# Mutations in an antibody Fv directed at vitellogenin-1

The site on Caenorhabditis elegans vitellogenin-1 (vit-1) mixes hydrophobic side chains with acidic and basic ones. A binder must cover nonpolar surface without leaving nearby charges deprived of both water and partners. All structures and outcomes here are computed rather than measured, and real binding may differ.

Target sequence: SVCKVQKNQIRTFDDVLYNTPLTTCYSLIAKDCSEEPTFAVLSKKTEKNSEEMIIKVIRGEQEIVAQLQNEEIRVKVDGKKILSEDYSAHQIERLGESDIVIELPEGEVRFDGYTIKTQLPSYSRKNQLCGLCGNNDDESTNEFYTSDNTETKDIEEFHRSYLLKNEECE

Starting antibody Fv: VH: EVQLVQSGAEVKKPGSSVKVSCKASGGTFSSYYISWVRQAPGQGLEWMGGIIPIFGKANYAQKFQGRVTITADESTSTAYMELSSLRSEDTAVYYCARGPSYRTTFDYWGQGTLVTVSS VL: NFMLTQPHSVSESPGKTVTISCTRSSGSIASNFVQWYQQRPGSAPTTVIYEDYQRPSGVPDRFSGSIDSSSNSASLTISGLKTEDEADYYCQSYDSSNHYWVFGGGTKLTVL

Structure prediction before any mutation:
């Protein structure tokens, strides 16, 4: 299963397509919502009117932040800038000048500054995922569930429940 | 404006527990790292552990593993630190502090909670 | 774990400049951002420098941070010292290998 975030649209793990413009505040894209979370993927826009994004991946106790700067992907791990020759030591693979793959415990995240693709095995994550990418339960007719696991038919309420606002973003 | 307001001072007996609260207002709660730092009288700052509320799982300094529990309640924007099996050397001011996890910094501190452990 | 070592105390006269050092025991000081906190007696700490060099809004520009890779240390420099600068100062960095926030031991600044 793949969730794709691009051009103010999300195609969920369950193949539901909707418009949900990201903001300069982080939003929760996908998270392991089991009793022992193993990863989270978050994203925000670099600027209010840009399609360019910054991605944050929480993997165990490790934090990976990546963004496009000067046409190259720049990666920080736990706040430390790392060079491309060190990517493999952090389970990151460079596929091109601006294209990387970040390994997850049971999947991967591909990012190029403009598109986020989160790929997970369909058979191993049913009803244990949460976020804007949905729960990966193979049910495209399910209503959206907010961050407190409340069913909603309001896309804006759904999006707001995963929005991580602070005074430094809008 | 961001504020972190902690629960009031407590006097405890050895062997008991204490639970200190830290309520955030004036900003978001879920995406920030909430940390607990203590300071014994006349001593420096000592990190105890922290939590990112959206993640729901805390991490702890090894010294406190097994005695400290850090939790967060997103609905009330409140973090908690519970320290068990109290000893006299646990007498300290306990601070909560907040920072964005991607910067590994603390940008706001609570006012502190004095916990006195006396027999 | 690495340690951050600060002088126990420093003193200097009003109007002068003081520098407080923060030396990292292992690994490079440049590998992780360094923060500086000011703590006046009876008060919670406040941030005076973050991410090596940056000042939060409201902190005077006479406070500055620096990194010296050759001595493996960070420094907080306070110019034009005022009596109100008398406080304890702590450096802090993150140990990404052990997922641990490390504080220096603190430096008591006295303005004579």
């Amino acid at each position: 299963s793949v969730c794709k975030v691009q051009k103010n649209q999300i195609r969920t793990f369950d193949d539901v397509l909707y418009n949900t413009p990201l903001t300069t505040c982080y939003s929760l894209i996908a998270k392991d919502c089991s009793e022992e979370p193993t990863f989270a993927v978050l994203s925000k826009k670099t600027e209010k009117n840009s399609e360019e994004m910054i991605i944050k991946v929480i993997r165990g106790e490790q934090e990976i932040v990546a963004q496009l700067q000067n046409e190259e992907i720049r990666v920080k791990v736990d706040g430390k800038k790392i060079l491309s020759e060190d990517y493999s030591a952090h389970q990151i693979e460079r596929l091109g000048e601006s294209d990387i793959v970040i390994e997850l415990p049971e999947g991967e995240v591909r990012f190029d500054g403009y598109t986020i693709k989160t790929q997970l095995p369909s058979y191993s994550r049913k009803n244990q995922l949460c976020g804007l990418c949905g729960n990966n339960d193979d049910e495209s007719t399910n209503e959206f569930y907010t961050s407190d696991n409340t069913e909603t038919k309001d896309i804006e309420e759904f999006h707001r429940s995963y929005l991580l606002k602070n005074e430094e973003c809008e | 404006e961001v504020q972190l307001v902690q629960s009031g001072a407590e006097v405890k007996k050895p062997g008991s527990s204490v639970k200190v609260s830290c309520k955030a207002s004036g900003g978001t709660f879920s995406s920030y790292y909430i940390s607990w730092v203590r300071q014994a009288p006349g001593q420096g700052l000592e990190w105890m552990g922290g939590i990112i509320p959206i993640f729901g799982k805390a991490n702890y300094a090894q010294k406190f593993q097994g005695r400290v529990t850090i939790t967060a309640d997103e609905s009330t924007s409140t973090a908690y630190m519970e320290l068990s099996s109290l000893r006299s050397e646990d007498t300290a001011v306990y601070y909560c502090a907040r920072g964005p996890s991607y910067r590994t910094t603390f940008d706001y501190w609570g006012q502190g909670t004095l916990v006195t452990v006396s027999s | 774990n690495f340690m951050l070592t600060q002088p126990h105390s420093v003193s200097e006269s009003p109007g002068k400049t003081v520098t407080i050092s923060c030396t990292r025991s292992s690994g490079s000081i440049a590998s992780n951002f360094v923060q500086w906190y000011q703590q006046r007696p009876g008060s919670a700490p406040t941030t005076v420098i973050y991410e090596d060099y940056q000042r939060p809004s409201g902190v005077p520009d006479r406070f500055s941070g620096s990194i010296d890779s050759s001595s493996n240390s960070a420094s907080l420099t306070i110019s034009g010292l005022k009596t109100e600068d008398e406080a304890d100062y702590y450096c802090q960095s993150y140990d990404s290998s052990n997922h641990y926030w490390v504080f220096g031991g603190g430096t008591k600044l006295t303005v004579l």

Numbering is sequential along each chain. The starting design, which has no reliably predicted placement on the target, serves as the first lead.

Mutant 1. Mutating heavy-chain serine 31 to threonine (CDR-H1) and serine 101 to asparagine (CDR-H3) leaves predicted binding equally poor. Both side chains grow but remain polar, and the placement stays too uncertain to assign contacts.

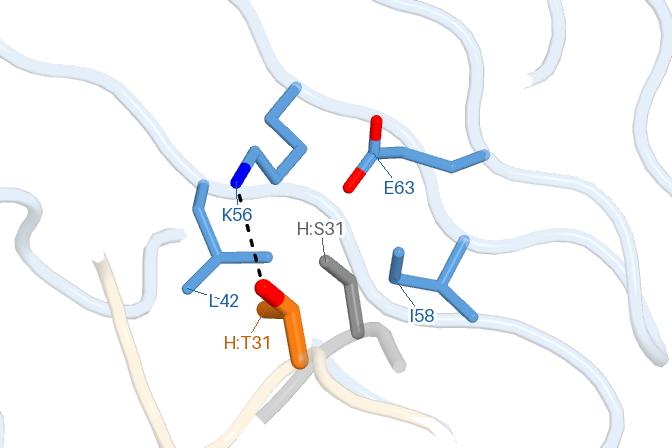
Heavy-chain serine 31 (gray) to threonine (orange) near target Leu42, Lys56, Ile58 and Glu63 (blue), with the old binder overlaid on the new pose. Only one of the repeated predictions is pictured each time, with dashes for its possible hydrogen bonds; some don't hold up in repeat predictions, and the text doesn't count them.

Mutant 2. Light-chain asparagine 32 to histidine (CDR-L1), with tyrosine 94 to asparagine and serine 96 to asparagine (CDR-L3), moves expected binding neither way. These polar replacements yield no dependable pose and are dropped.

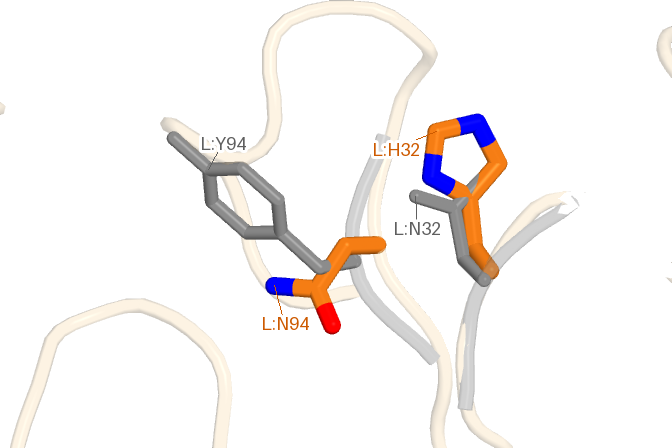
Light-chain tyrosine 94 to asparagine and asparagine 32 to histidine, overlaid, with no target residue nearby.

Mutant 3. With heavy-chain serine 31 to threonine alone, the binder is predicted to stick as poorly as before. The added methyl group does not settle its placement, and the starting design remains the current lead.

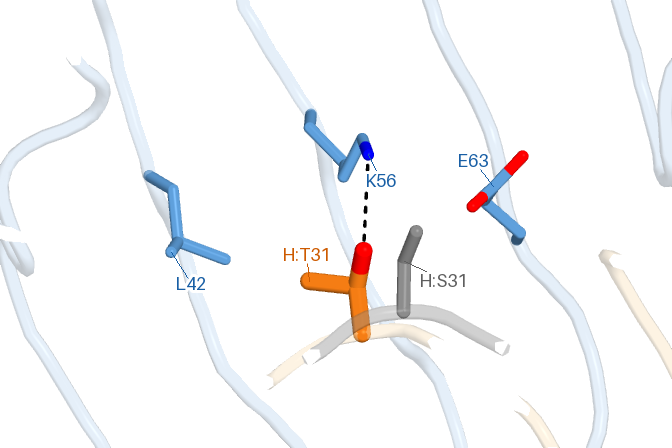
Heavy-chain serine 31 to threonine, overlaid, near target Leu42, Lys56 and Glu63.

Mutant 4. For heavy-chain threonine 28 to tyrosine and tyrosine 33 to valine (CDR-H1), predicted binding is sharply up. A credible pose emerges, in which Tyr28 hydrogen-bonds to the backbone of target Tyr26 and lies against target Tyr26, Leu164 and Asn166. Heavy-chain Val33 makes no lasting contact. The new ring plausibly anchors the loop, although removing bulk at 33 may also matter. This becomes the current lead.

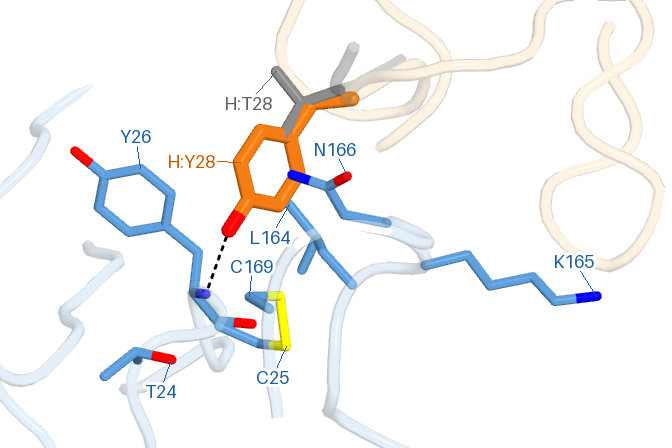
Heavy-chain threonine 28 to tyrosine, overlaid, near target Tyr26, Leu164 and Asn166.

Mutant 5. Heavy-chain serine 31 to isoleucine and serine 101 to asparagine, with light-chain tyrosine 53 to asparagine (CDR-L2), scarcely shift modelled binding. Position 31 trades a hydrogen bond to target Lys56 for packing against Tyr26, Leu42, Lys56, Ile58 and Leu164. Position 101 moves its hydrogen bond from target Asp78 to Glu63, while light-chain 53 stays unengaged. Gains and losses may cancel, and the lead is unchanged.

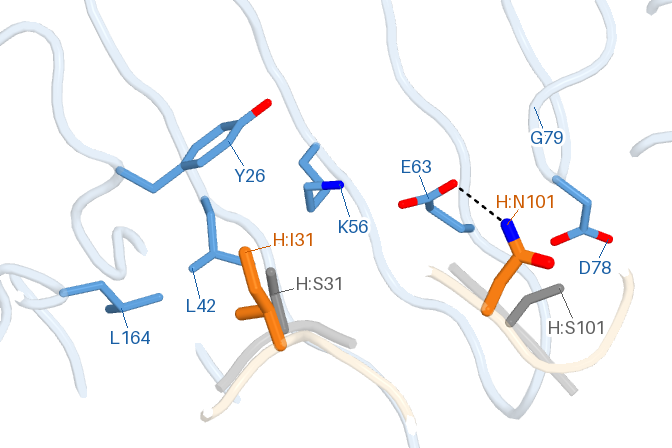
Heavy-chain serine 31 to isoleucine and serine 101 to asparagine, near target Tyr26, Leu42, Lys56, Glu63 and Asp78.

Mutant 6. Heavy-chain tyrosine 28 to isoleucine with light-chain phenylalanine 33 to tyrosine (CDR-L1) is predicted to loosen the binder's hold. Ile28 loses the backbone hydrogen bond and only grazes target Lys56 and Asn166. Light-chain Tyr33 gains a hydrogen bond and packing with target Lys80, apparently too little compensation. Neither is kept.

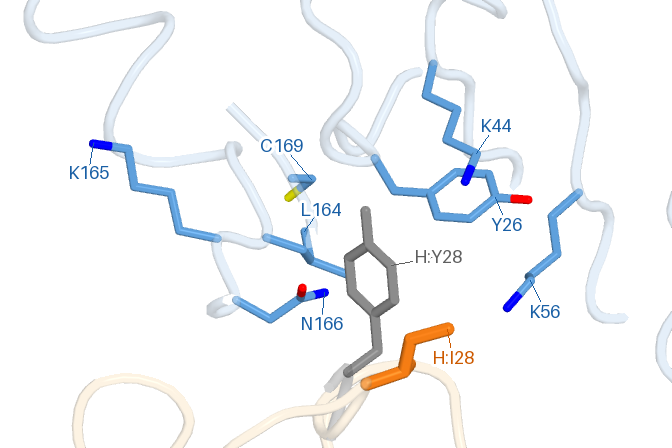
Heavy-chain tyrosine 28 to isoleucine, near target Tyr26, Lys56, Leu164 and Asn166.

Mutant 7. For heavy-chain isoleucine 52 to arginine (CDR-H2) and threonine 105 to alanine (CDR-H3), computed binding is down. Arg52 still meets target Ile58 but brings a charge to a nonpolar contact, and position 105 has no stable partner either way. Heavy-chain Arg103 also loses its salt bridge to target Asp78, which may contribute. The lead stands.

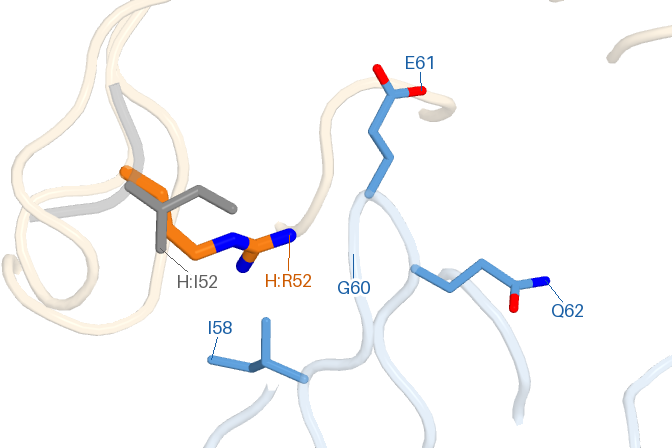
Heavy-chain isoleucine 52 to arginine, near target Ile58, Gly60 and Glu61.

Mutant 8. Heavy-chain serine 31 to glutamine, phenylalanine 55 to leucine (CDR-H2) and threonine 104 to arginine (CDR-H3) push predicted binding upward. Gln31 exchanges the hydrogen bond to target Lys56 for packing against Leu42 and Leu164. Leu55 retains target Pro37, Phe39 and Ile58 but releases Ala40. Where threonine only brushes target Asp78, Arg104 lies along Asp78 and Gly79 and forms a salt bridge with Glu63. Charge pairing probably helps, though its share is not isolated. All three are carried forward.

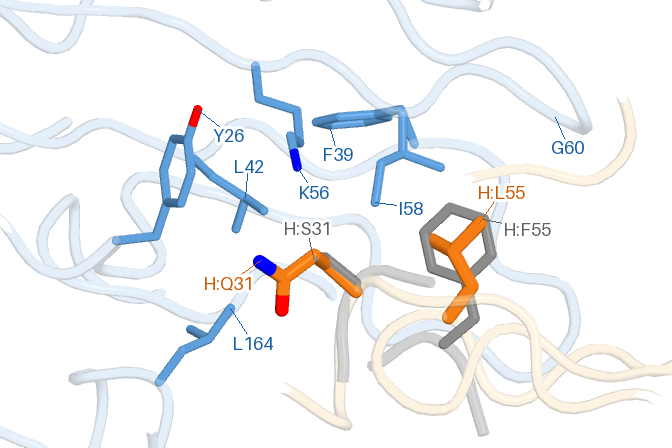
Heavy-chain phenylalanine 55 to leucine and serine 31 to glutamine, near target Phe39, Leu42, Ile58 and Leu164.

Mutant 9. Reverting heavy-chain leucine 55 to phenylalanine is expected to make the binder stick less tightly. The ring adds target Ala40 and Gly60, but heavy-chain Ile52 and Ile54 lose target Ile58 and Leu164, respectively. The smaller leucine may let the whole loop seat better, and it stays.

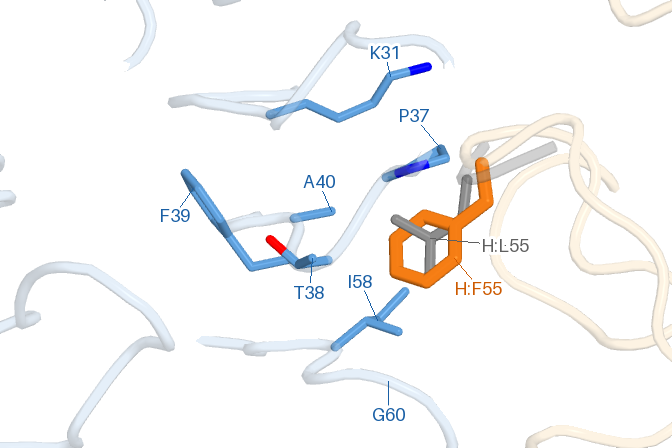
Heavy-chain leucine 55 to phenylalanine, near target Pro37, Phe39, Ala40, Ile58 and Gly60.

Mutant 10. With heavy-chain isoleucine 52 to arginine and light-chain tyrosine 53 to asparagine, predicted binding falls. Arg52 adds a hydrogen bond to the backbone of target Glu61, and light-chain 53 remains without a partner. However, heavy-chain Ser30 and Ile54 part from target Leu164, and Ile54 also from target Leu28. Lost packing may outweigh the polar gains, and both mutations are discarded.

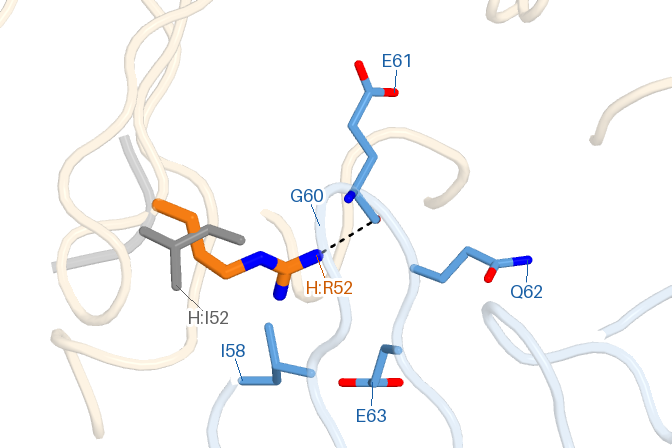
Heavy-chain isoleucine 52 to arginine, near target Ile58, Glu61 and Glu63.

Mutant 11. Heavy-chain leucine 55 to phenylalanine and serine 101 to asparagine drive modelled binding steeply downward. Heavy-chain Ile52 and Ile54 suffer the same losses as in mutant 9. Asn101 keeps the hydrogen bond to target Asp78 and adds contact with Glu63, so the contacts do not explain the larger drop. The lead is retained.

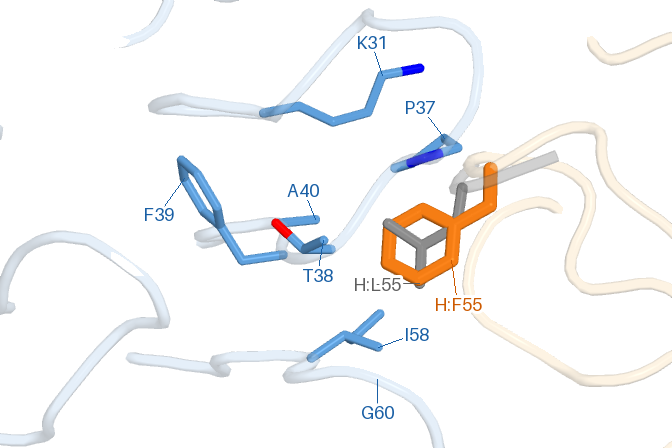
Heavy-chain leucine 55 to phenylalanine, near target Pro37, Phe39, Ala40 and Ile58.

Mutant 12. Heavy-chain serine 30 to aspartate (CDR-H1), leucine 55 to phenylalanine and serine 101 to asparagine give a far weaker predicted grip. Each position keeps its partners, but heavy-chain Ile52 leaves target Ile58 and heavy-chain Arg103 loses its salt bridge to target Asp78. The cost therefore seems indirect, and none is kept.

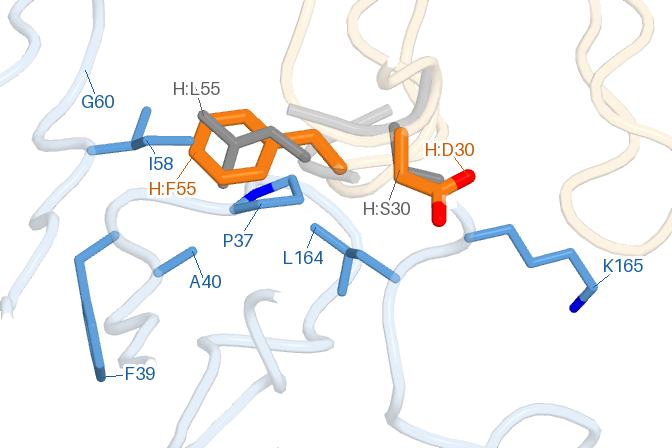
Heavy-chain leucine 55 to phenylalanine and serine 30 to aspartate, near target Pro37, Phe39, Ile58 and Leu164.

Mutant 13. For heavy-chain tyrosine 108 to serine (CDR-H3), with light-chain phenylalanine 33 to tyrosine and tyrosine 100 to glycine (CDR-L3), predicted binding is up. Neither replaced tyrosine engages the target steadily, nor do their substitutes. Light-chain 33 slips from packing against target Lys80 to grazing it, and heavy-chain Ile54 loses target Leu28. The contacts leave the gain unexplained. This becomes the current lead.

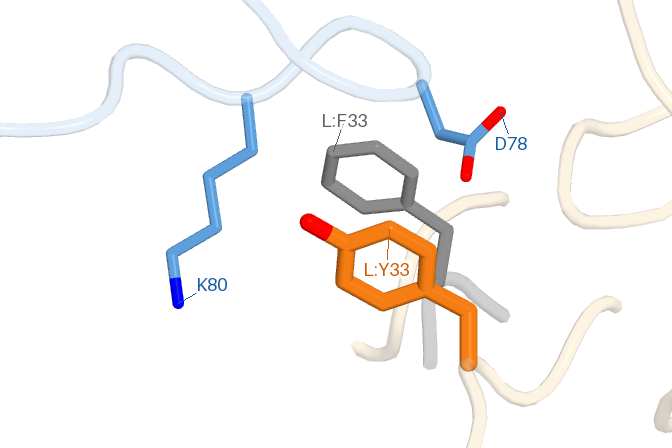
Light-chain phenylalanine 33 to tyrosine, near target Asp78 and Lys80.

Mutant 14. Heavy-chain leucine 55 to proline and light-chain histidine 99 to lysine (CDR-L3) send expected binding sharply downward. In the lead, Leu55 covers a hydrophobic patch and His99 hydrogen-bonds to target Glu61, whereas the mutant cannot be placed reliably. Proline may distort CDR-H2, but either mutation could be responsible. Both are dropped.

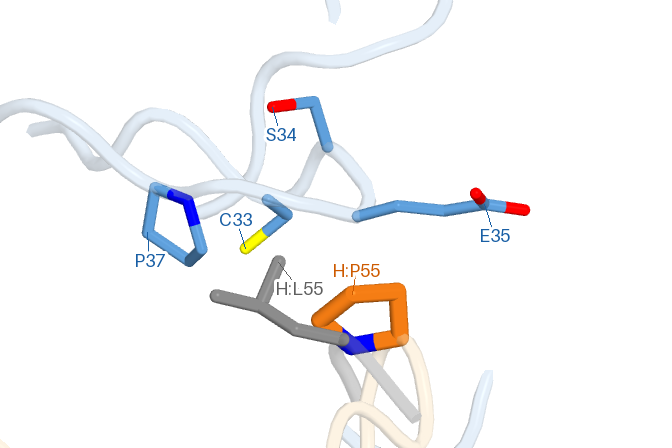
Heavy-chain leucine 55 to proline, overlaid, near target Cys33, Ser34, Glu35 and Pro37.

Mutant 15. Heavy-chain glycine 50 to valine (CDR-H2) and leucine 55 to phenylalanine, with light-chain serine 96 to arginine, are predicted to make the binder stick much less tightly. Phe55 keeps leucine's partners, and the other two positions have no steady ones. Heavy-chain Tyr28, however, leaves target Tyr26 and gains Leu163 and Lys165, suggesting a displaced anchor. The lead stands.

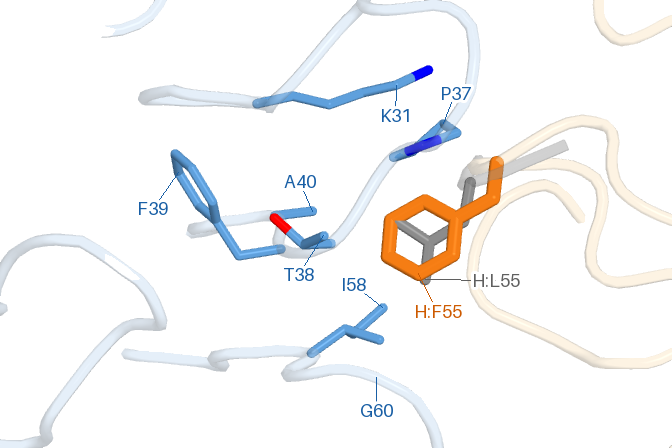
Heavy-chain leucine 55 to phenylalanine, near target Pro37, Phe39 and Ile58.

Mutant 16. For heavy-chain proline 100 to glutamate (CDR-H3), with light-chain tyrosine 53 to asparagine and serine 96 to arginine, computed binding is down. Proline only skims target Glu63, whereas glutamate forms a salt bridge with target Lys56 but sits against the like charge of Glu63. This repulsion may contribute, as may heavy-chain Leu55 losing target Ile58. The light-chain positions remain unengaged, and nothing is carried forward.

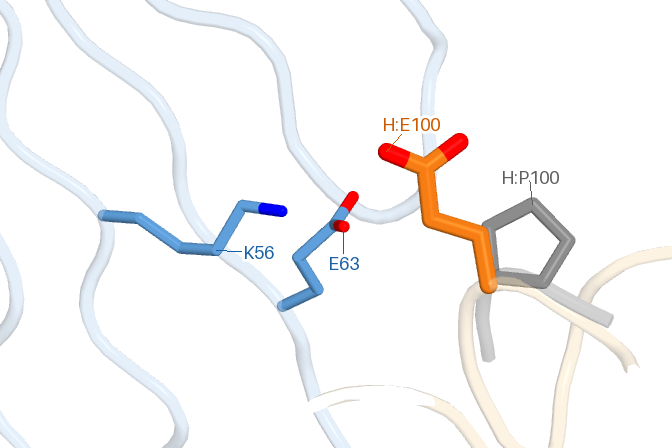
Heavy-chain proline 100 to glutamate, near target Lys56 and Glu63.

Mutant 17. Heavy-chain isoleucine 52 to arginine, leucine 55 to phenylalanine and serine 101 to asparagine push predicted binding far downward. They add packing with target Ile58, Ala40 and Asp78, respectively. Yet heavy-chain Ile54 and Arg103 lose packing with target Leu164 and Asp78, and heavy-chain Asn59 loses its hydrogen bond to target Glu61. The larger side chains may unsettle their neighbours, and none is kept.

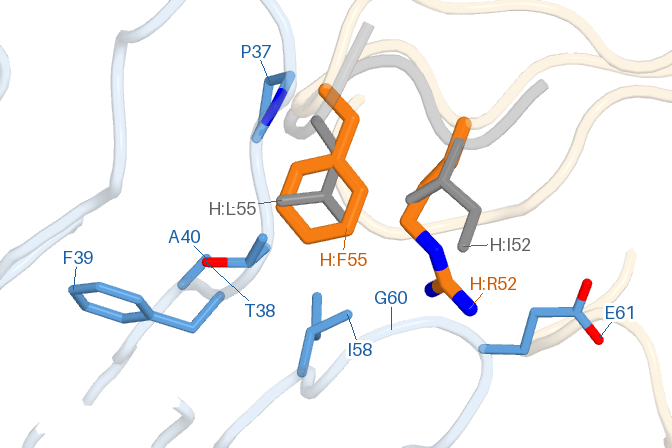
Heavy-chain leucine 55 to phenylalanine and isoleucine 52 to arginine, near target Phe39, Ala40, Ile58 and Glu61.

Mutant 18. Heavy-chain glutamine 31 to isoleucine is predicted to tighten the binder's hold. Ile31 keeps target Leu42 and Leu164 and adds Tyr26, Lys56 and Ile58, so a branched hydrocarbon appears to suit this largely nonpolar patch. Heavy-chain Arg103 gains a salt bridge to target Glu61, although heavy-chain Ser30 and Ile54 release target Leu164. In mutant 5, the accompanying mutations or different background may mask isoleucine's benefit. The mutation is kept.

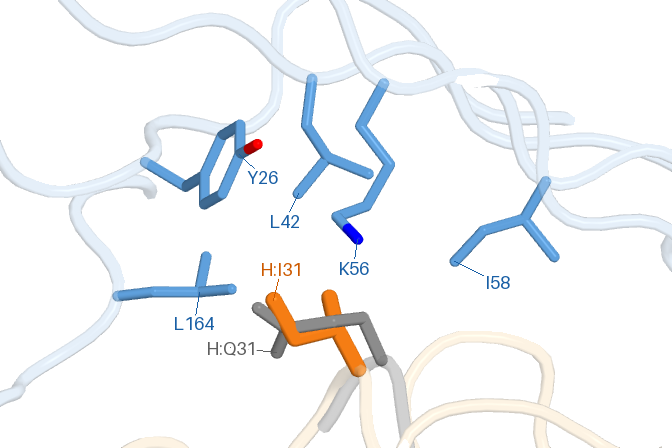
Heavy-chain glutamine 31 to isoleucine, near target Tyr26, Leu42, Lys56, Ile58 and Leu164.

Mutant 18 is the best design overall, with a confidently modelled interface and far better predicted binding than the start. It carries heavy-chain Tyr28, Ile31, Val33, Leu55, Arg104 and Ser108, and light-chain Tyr33 and Gly100.

Final sequence: VH: EVQLVQSGAEVKKPGSSVKVSCKASGGYFSIYVISWVRQAPGQGLEWMGGIIPILGKANYAQKFQGRVTITADESTSTAYMELSSLRSEDTAVYYCARGPSYRRTFDSWGQGTLVTVSS VL: NFMLTQPHSVSESPGKTVTISCTRSSGSIASNYVQWYQQRPGSAPTTVIYEDYQRPSGVPDRFSGSIDSSSNSASLTISGLKTEDEADYYCQSYDSSNHGWVFGGGTKLTVL

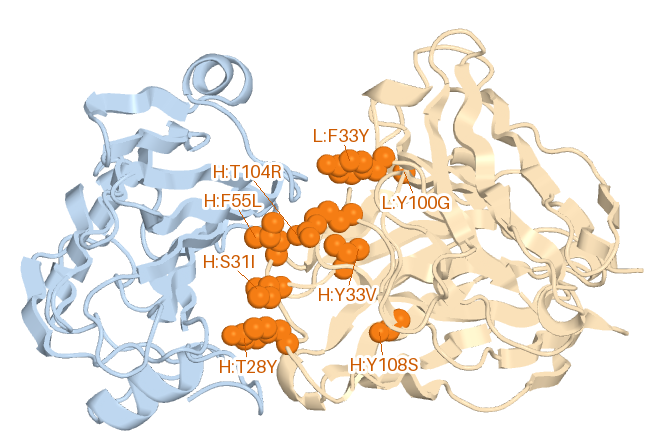
The final complex, with the target pale blue, the binder pale orange and side chains that differ from the start as orange spheres.

On the target's nonpolar surface, the predictions favor heavy-chain tyrosine at 28, which both packs and hydrogen-bonds to target Tyr26, and aliphatic side chains at heavy-chain 31, 52, 54 and 55. Single mutations directly support isoleucine over glutamine at 31 and leucine over phenylalanine at 55.

Around target Glu61, Glu63 and Asp78, they favor positive charge and hydrogen-bond donors. Heavy-chain Arg103 and Arg104 supply salt bridges, with Ser101 and Tyr102 packed alongside, while heavy-chain Asn59 and light-chain Tyr94 and His99 hydrogen-bond to target Glu61.

The predictions disfavor heavy-chain phenylalanine at 55. They also argue against heavy-chain isoleucine at 28, arginine at 52, proline at 55, glutamate at 100 and asparagine at 101, though these appear only in combinations. Overall, they favor side chains that fit their own patch without costing the surrounding loops their key contacts.